Student: The starting design is a 92-residue minibinder against a GNAT family acetyltransferase from Gloeobacter kilaueensis.

Target: MVFLYEVRECLPEGFEALLTDSLNDGYQFLQRLKDEWFSGANCFARPGECLRAACEEDRLIGIGGINIDPYLNDPTRGRIRHLYVHSNFRRKSVASLILRTLEKDAVCHFHTLTLRTNNPEADLFYLKLGFLRVQGHSFVTHQKVLGSLDPRVS

Starting design: NLFKEIENLIDDVEDTLSPAARKLKELPGGKSSEEFKKERDRLFKKLEKLLKKYSKLDENDPRLKEIKKELEEIKKEMDKLKAKIEKALKAQ

Predicted structure:
């Protein structure tokens, strides 16, 4: 059974093993997450930002977060950051569980979630989760409007 | 492979951009803040054009080496901008 929780004070126990797995897979972003967490440059602490960990049997198997989108001067846009699932735990819907939880966290703070990916498998993953492809934007490949519009506007 | 190296560089640029953009908002309005914003906009435009070129290339395209070089230069310039903003904030 996969258990999710918000990372608040410290990076999760087992983060080093997840980091090592990601480096073996050729990804550098969990190293940057670690460096920025310990330096204080990004602890996901601004309004609406969050970082979620996924565990199975006390083992950290995935992580993902939302930062305010750094390319836009609009605090109502959140950017999916650092979504990673341990290579041995893929195809178990762990990534979708993390993303759905992040969306629930985000709905009170952000109107739109954004991301950029050049990975065809990630493209299909986000489409299945209700993201739309964005054309003509160099920094964003997919976005999703969260929740229903204000009833007074619809 | 070179495609993955470029994706890692794009992530590096984005990670540099986020703290710099947030710190720029903390500066009071004035000539210094306006000059930093102009430089950020210039770097944004360069990055935007570069990512457009990159998005059209296959993973074996020889032009990817030039994309990587241009990204490295943008990152260097972003690092310099970030350092200037941080210095300005400390001077207050």
């Amino acid at each position: 059974m996969v258990f999710l929780y918000e990372v608040r004070e410290c990076l999760p126990e087992g983060f080093e093993a997840l980091l090592t797995d990601s480096l073996n897979d050729g990804y550098q972003f969990l190293q940057r997450l670690k460096d920025e967490w310990f330096s204080g440059a990004n602890c996901f602490a601004r309004p609406g930002e969050c970082l979620r960990a996924a565990c199975e049997e006390d083992r950290l198997i995935g992580i993902g977060g939302i930062n305010i989108d750094p390319y836009l001067n609009d605090p109502t846009r959140g950017r999916i950051r650092h979504l990673y699932v341990h290579s041995n735990f893929r195809r178990k819907s762990v990534a979708s569980l993390i993303l759905r939880t992040l969306e629930k966290d985000a709905v009170c703070h952000f109107h739109t979630l954004t991301l950029r990916t050049n990975n065809p498998e990630a493209d299909l993953f986000y489409l299945k989760l209700g993201f739309l492809r964005v054309q003509g934007h160099s920094f964003v490949t997919h976005q999703k409007v969260l929740g229903s519009l204000d009833p007074r506007v619809s | 492979n070179l495609f993955k190296e470029i994706e890692n560089l794009i992530d590096d640029v984005e990670d540099t951009l986020s703290p710099a953009a947030r710190k720029l908002k903390e500066l009071p309005g004035g000539k210094s803040s306006e000059e930093f914003k102009k430089e950020r906009d210039r770097l944004f435009k360069k990055l935007e054009k570069l990512l457009k070129k990159y998005s059209k290339l296959d993973e074996n395209d020889p032009r990817l080496k030039e994309i990587k070089k241009e990204l490295e230069e943008i990152k260097k310039e972003m690092d310099k901008l970030k350092a200037k903003i941080e210095k300005a904030l400390k001077a207050q």

How does it sit on the target?

Tutor: All structures and outcomes here are computed, not measured. The binder's first helix lays acidic side chains against target arginines: E7 pairs with R116, E14 with R79 and R81, D12 with R32, and D15 with R32 and R81. Binder L17 rests on the target's P70 and Y71. From the second helix, F44, L47, E48 and L51 cover the target loop bearing S138 and F139.

Student: What happens with E14->R?

Tutor: Besides its salt bridges, binder E14 lies against target Y71. With arginine, predicted binding is weaker, and the candidate cannot be placed reliably. A positive side chain beside target R79 and R81 probably turns attraction into repulsion.

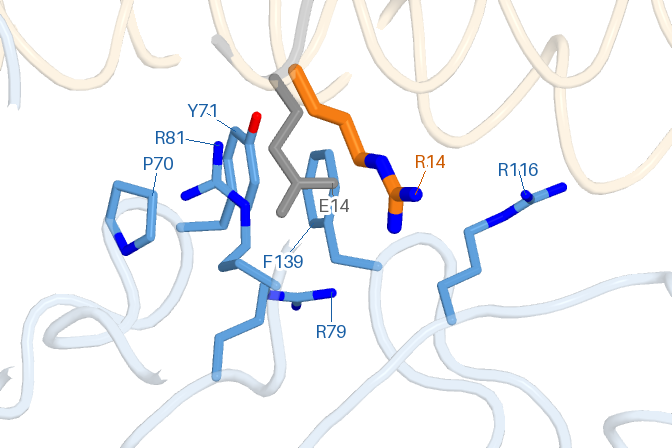
E14->R near target Y71, R79 and R81, with the old side chain gray, the new one orange and target residues blue. Here and below, any dashes link polar atoms that lie close in one sampled model; a bond that most other predictions lack is treated as absent in the text.

Student: And an uncharged residue there, E14->I?

Tutor: This replaces the same glutamate beside target Y71, R79 and R81. Predicted affinity is lower than for the start, with no dependable pose. Isoleucine brings no repelling charge, so the two results together suggest that the salt bridges themselves matter.

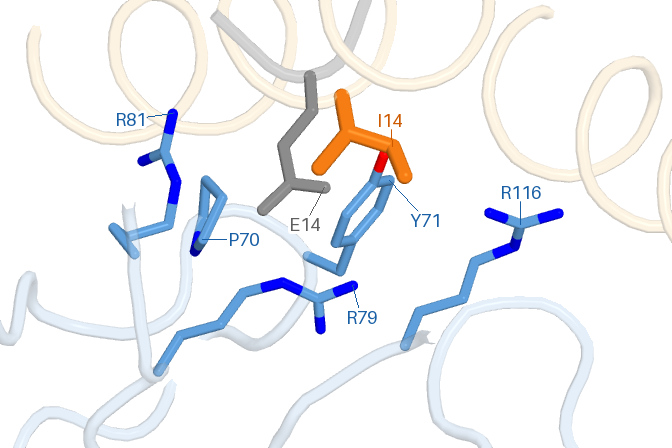
E14->I overlaid on the earlier design's pose, near target Y71, R79 and R81.

Student: What does I10->P do?

Tutor: Binder I10, in the first helix, leans on target R116. Computed binding goes down, and the placement becomes uncertain. Proline lacks a backbone amide hydrogen and may distort the helix that presents the acidic residues.

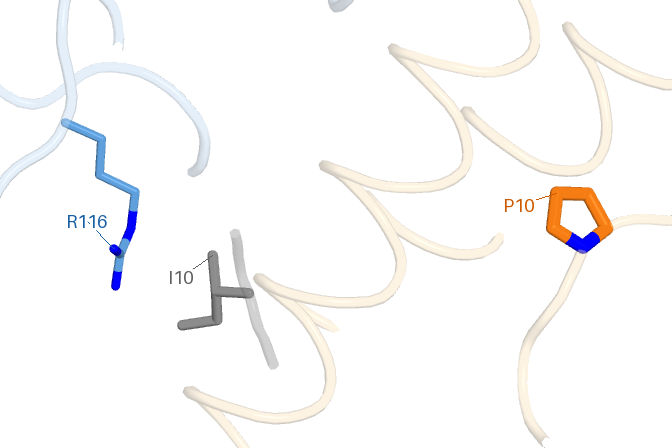
I10->P overlaid on the earlier design's pose, beside target R116.

Student: How about E48->P?

Tutor: Binder E48, in the second helix, touches target S138 and shares a backbone hydrogen bond with it. Predicted binding is reduced. The new contacts are unclear, but proline plausibly disturbs this helix where it meets the target loop.

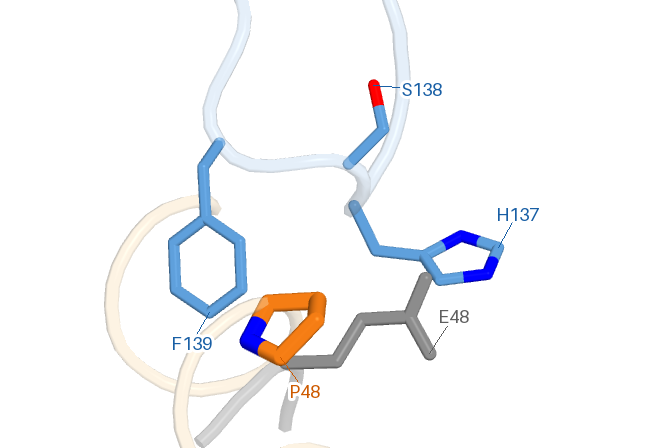
E48->P beside target H137, S138 and F139.

Student: What of F3->S/R22->Q/L47->F?

Tutor: Binder F3 touches target N118, and L47 meets target F139. Binder R22 forms a salt bridge with target E49 while lying against the like-charged R46. This candidate has lower predicted affinity and no settled pose. Lost packing, a lost salt bridge or crowding could each contribute.

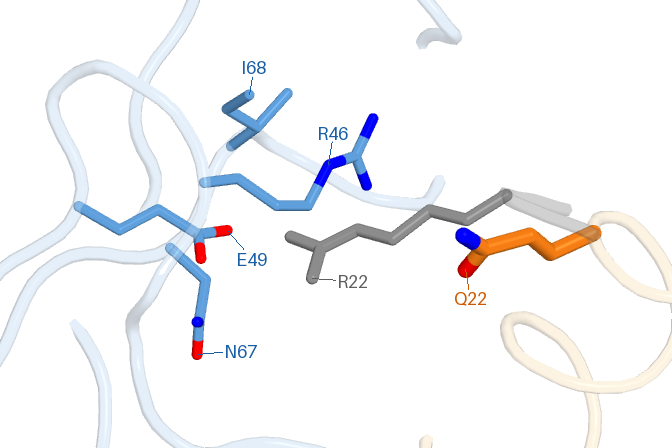
R22->Q near target R46, E49 and N67.

Student: And F3->L/L17->Q/K25->E?

Tutor: On the target, F3 contacts N118, L17 covers P70 and Y71, and K25 hydrogen-bonds to N73. Predicted binding is weaker, and the arrangement is unresolved. Polar glutamine may suit the proline and tyrosine rings less than leucine does, though the other changes could be responsible.

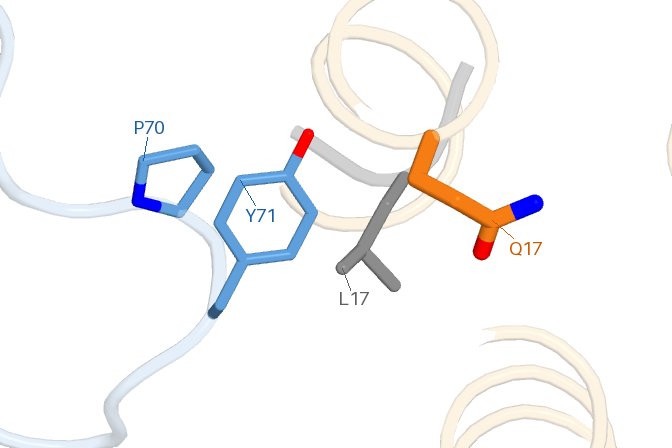
L17->Q beside target P70 and Y71.

Student: What about L17->Y alone?

Tutor: This replaces the leucine resting on target P70 and Y71. Computed binding goes down, so the starting design remains the current lead. With no trustworthy pose, I can only infer that tyrosine is too bulky or polar for that spot.

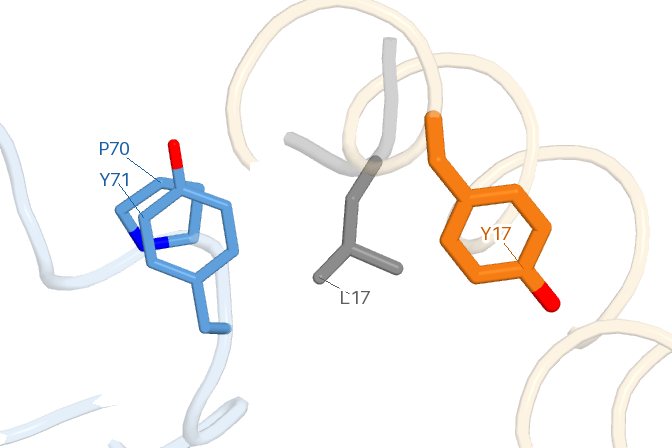
L17->Y beside target P70 and Y71.

Student: How does A21->V fare?

Tutor: Binder A21, in the first helix, only grazes target P70. Predicted binding is improved, and this candidate becomes the current lead. Valine makes no persistent target contact, so the contacts don't explain the gain.

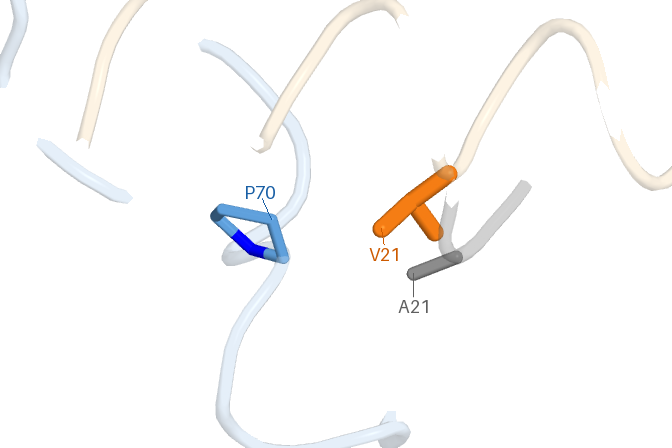
A21->V near target P70.

Student: With V21 kept, what does R22->I/F44->Y/L47->Y do?

Tutor: In the current lead, R22 hydrogen-bonds to the backbone of target A41, as well as meeting R46 and E49. Binder F44 brushes target P70, Y71 and F139, while binder L47 sits against Y71 and F139. Predicted affinity is far lower, and no clear pose emerges. The added hydroxyls and bulk may fit poorly against those rings, but their effect cannot be separated from that of isoleucine.

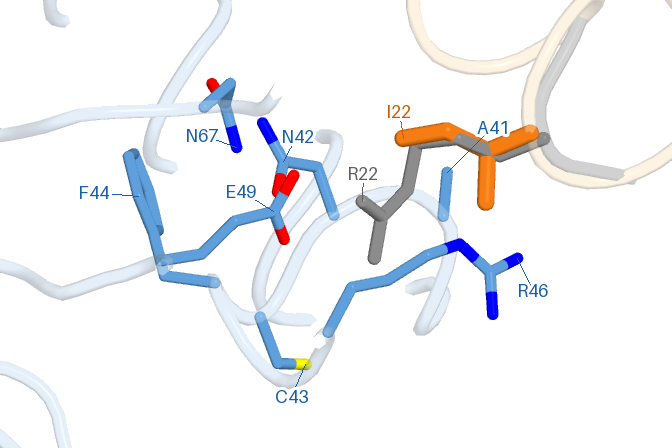
R22->I overlaid on the earlier design's pose, near target A41, R46 and E49.

Student: What about E7->N?

Tutor: Binder E7, early in the first helix, pairs with target R116. Predicted binding is reduced relative to the current lead. The pose is uncertain, but neutral asparagine cannot keep the salt bridge, which is a likely cause.

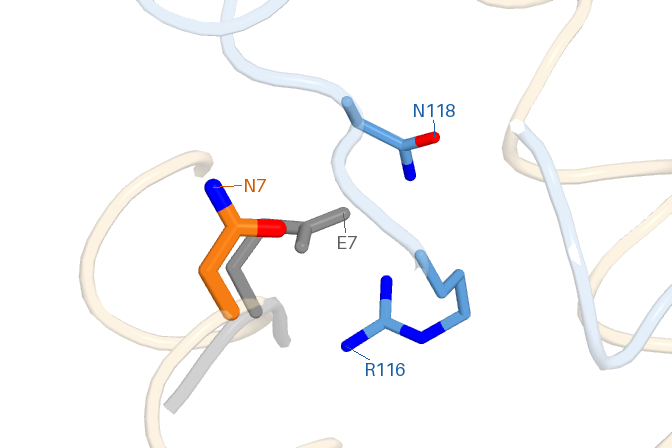
E7->N near target R116 and N118.

Student: And R22->A?

Tutor: Binder R22 has the hydrogen bond to target A41 and the salt bridge to E49, but sits close to positive R46. Computed binding goes up, making this the current lead. Alanine still touches target R46. Relief of charge repulsion may outweigh the lost polar contacts here. The earlier glutamine and isoleucine also removed the charge, but came with other changes.

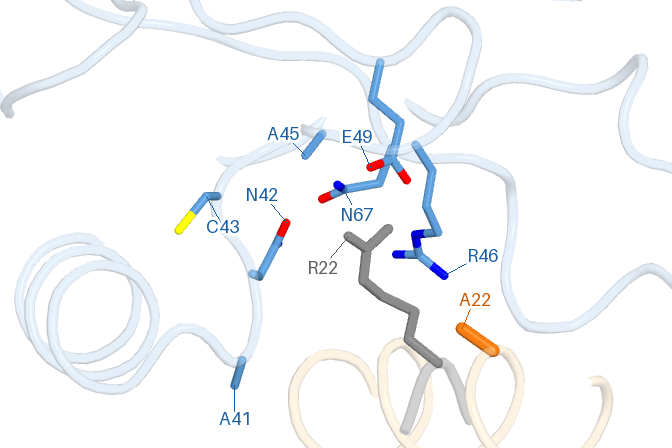
R22->A near target A41, R46 and E49.

Student: What comes of N8->W/I10->F/L47->M?

Tutor: Binder N8 hydrogen-bonds to the backbone of target G26 and Q28, I10 touches target R116, and L47 touches target F139. Predicted binding is much weaker, with no reliable placement. Large aromatics may crowd the first helix's contact face and cost it hydrogen bonds, though no single change can be blamed.

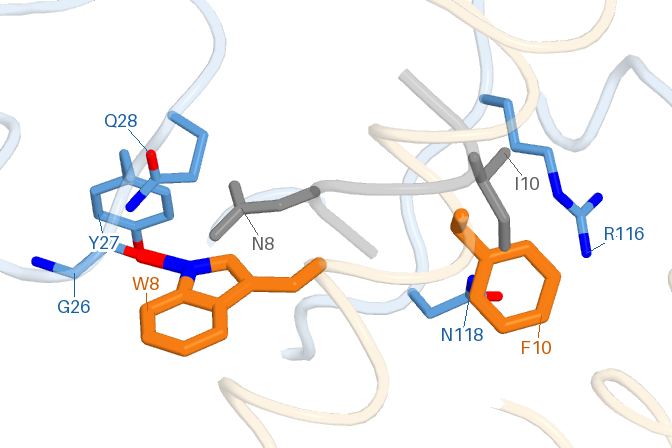
N8->W/I10->F near target G26, Q28 and R116.

Student: How about D11->N/P19->I/A22->R?

Tutor: In the current lead, D11 forms a salt bridge with target R32, P19 touches target A41, and A22 touches target R46. Predicted affinity is higher, and all three changes carry forward.

Binder N11 only skims target R32 and R116, while I19 reaches target E36 as well as A41. The restored R22 regains target E49 and hydrogen-bonds to N42, though it remains near R46. Replacing a helical proline may improve the helix and seat the arginine differently. Since alanine beat arginine when compared alone, this gain doesn't show that arginine is preferable.

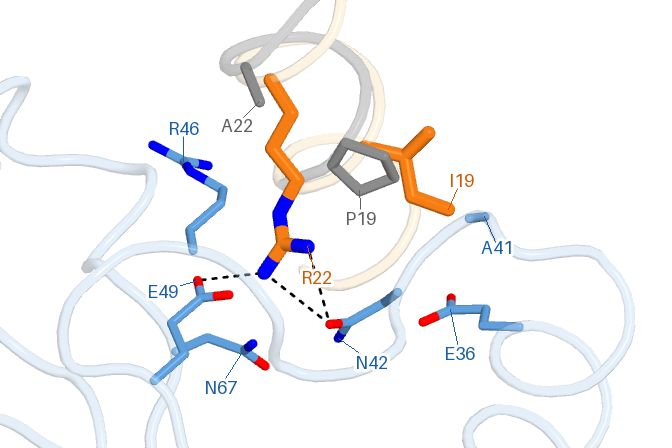
P19->I/A22->R near target E36, A41, N42, R46 and E49.

Student: What does S18->D/G29->P do?

Tutor: Binder S18 touches target P70, while G29 lies in a binder loop without lasting target contact. Predicted binding is stronger, and this becomes the current lead. D18 keeps the P70 contact and adds salt bridges to target R46 and R81, a plausible source of the gain. Binder P29 makes no stable target contact but might stiffen its loop, so the credit stays with the pair.

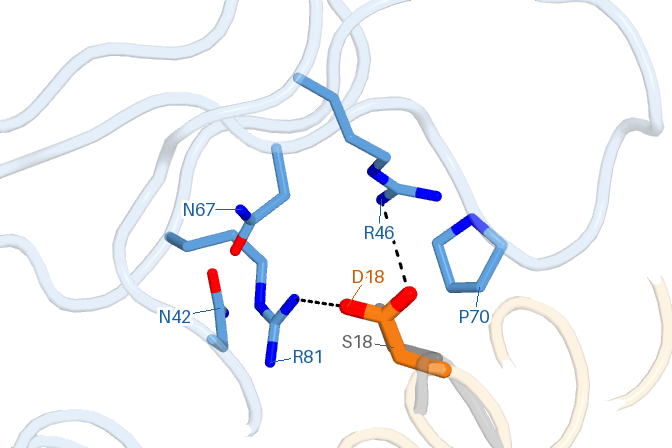
S18->D near target R46, P70 and R81.

Student: And D12->A/S55->D/E59->L?

Tutor: Binder D12 lies against target R32. Neither S55, in the second helix, nor E59, in the following loop, consistently touches the target. Computed binding goes up, and the changes are kept.

A12 still touches target R32. D55 forms a salt bridge with target R116 and a hydrogen bond with N118, and L59 rests on target P120. Binder E7 loses its R116 salt bridge and shifts its N118 hydrogen bond to that residue's backbone. Binder F3 and L17 gain contact with target N119 and P70 respectively, while N8 loses its hydrogen bond to target Q28. The broader interface may explain the gain, though no change is isolated.

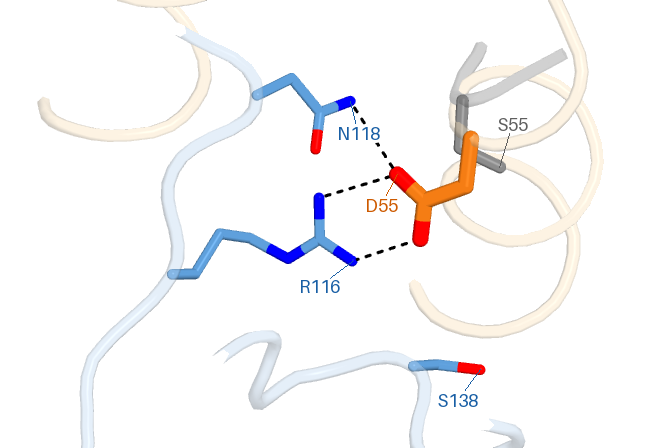
S55->D near target R116, N118 and S138.

Student: Which design is best overall?

Tutor: That candidate, whose sequence is: NLFKEIENLINAVEDTLDIAVRKLKELPPGKSSEEFKKERDRLFKKLEKLLKKYDKLDLNDPRLKEIKKELEEIKKEMDKLKAKIEKALKAQ

It carries D11->N/D12->A/S18->D/P19->I/A21->V/G29->P/S55->D/E59->L, with position 22 back at arginine. Its predicted affinity is far higher than the start's, and its interface is modelled with confidence.

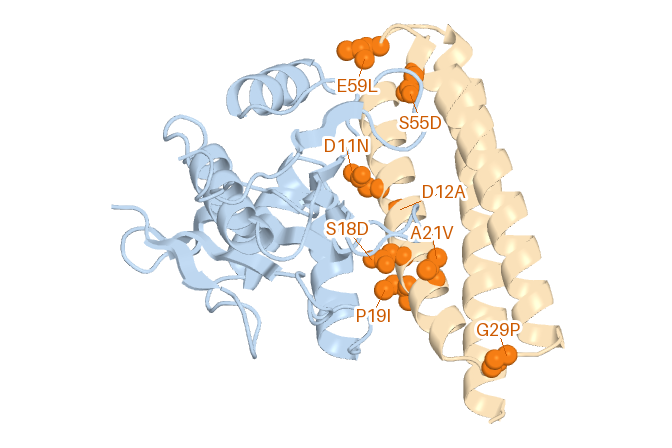
The final complex, with the target pale blue, the binder pale orange and side chains that differ from the start as orange spheres.

Student: So what does this target want from a binder?

Tutor: The predictions favor acidic side chains facing its arginines. The clearest case is binder E14 against target R79 and R81. Binder D15, D18 and D55 extend that pattern to target R32, R46 and R116. Glutamate is also favored over asparagine at binder position 7, whereas 11 and 12 need not stay acidic.

Around those charges, the favored design uses nonpolar contacts: L17 on target P70 and Y71, F44 on target Y71, L47 and L51 on target F139, I19 on target A41, and L59 on target P120. Valine is favored at 21 for unclear reasons, and 22 can be alanine or arginine depending on context.

The predictions argue against losing the acid at 14, putting proline at helical positions 10 or 48, or putting tyrosine at 17. More tentatively, because those changes came in groups, they discourage large aromatics at 8, 10 and 47.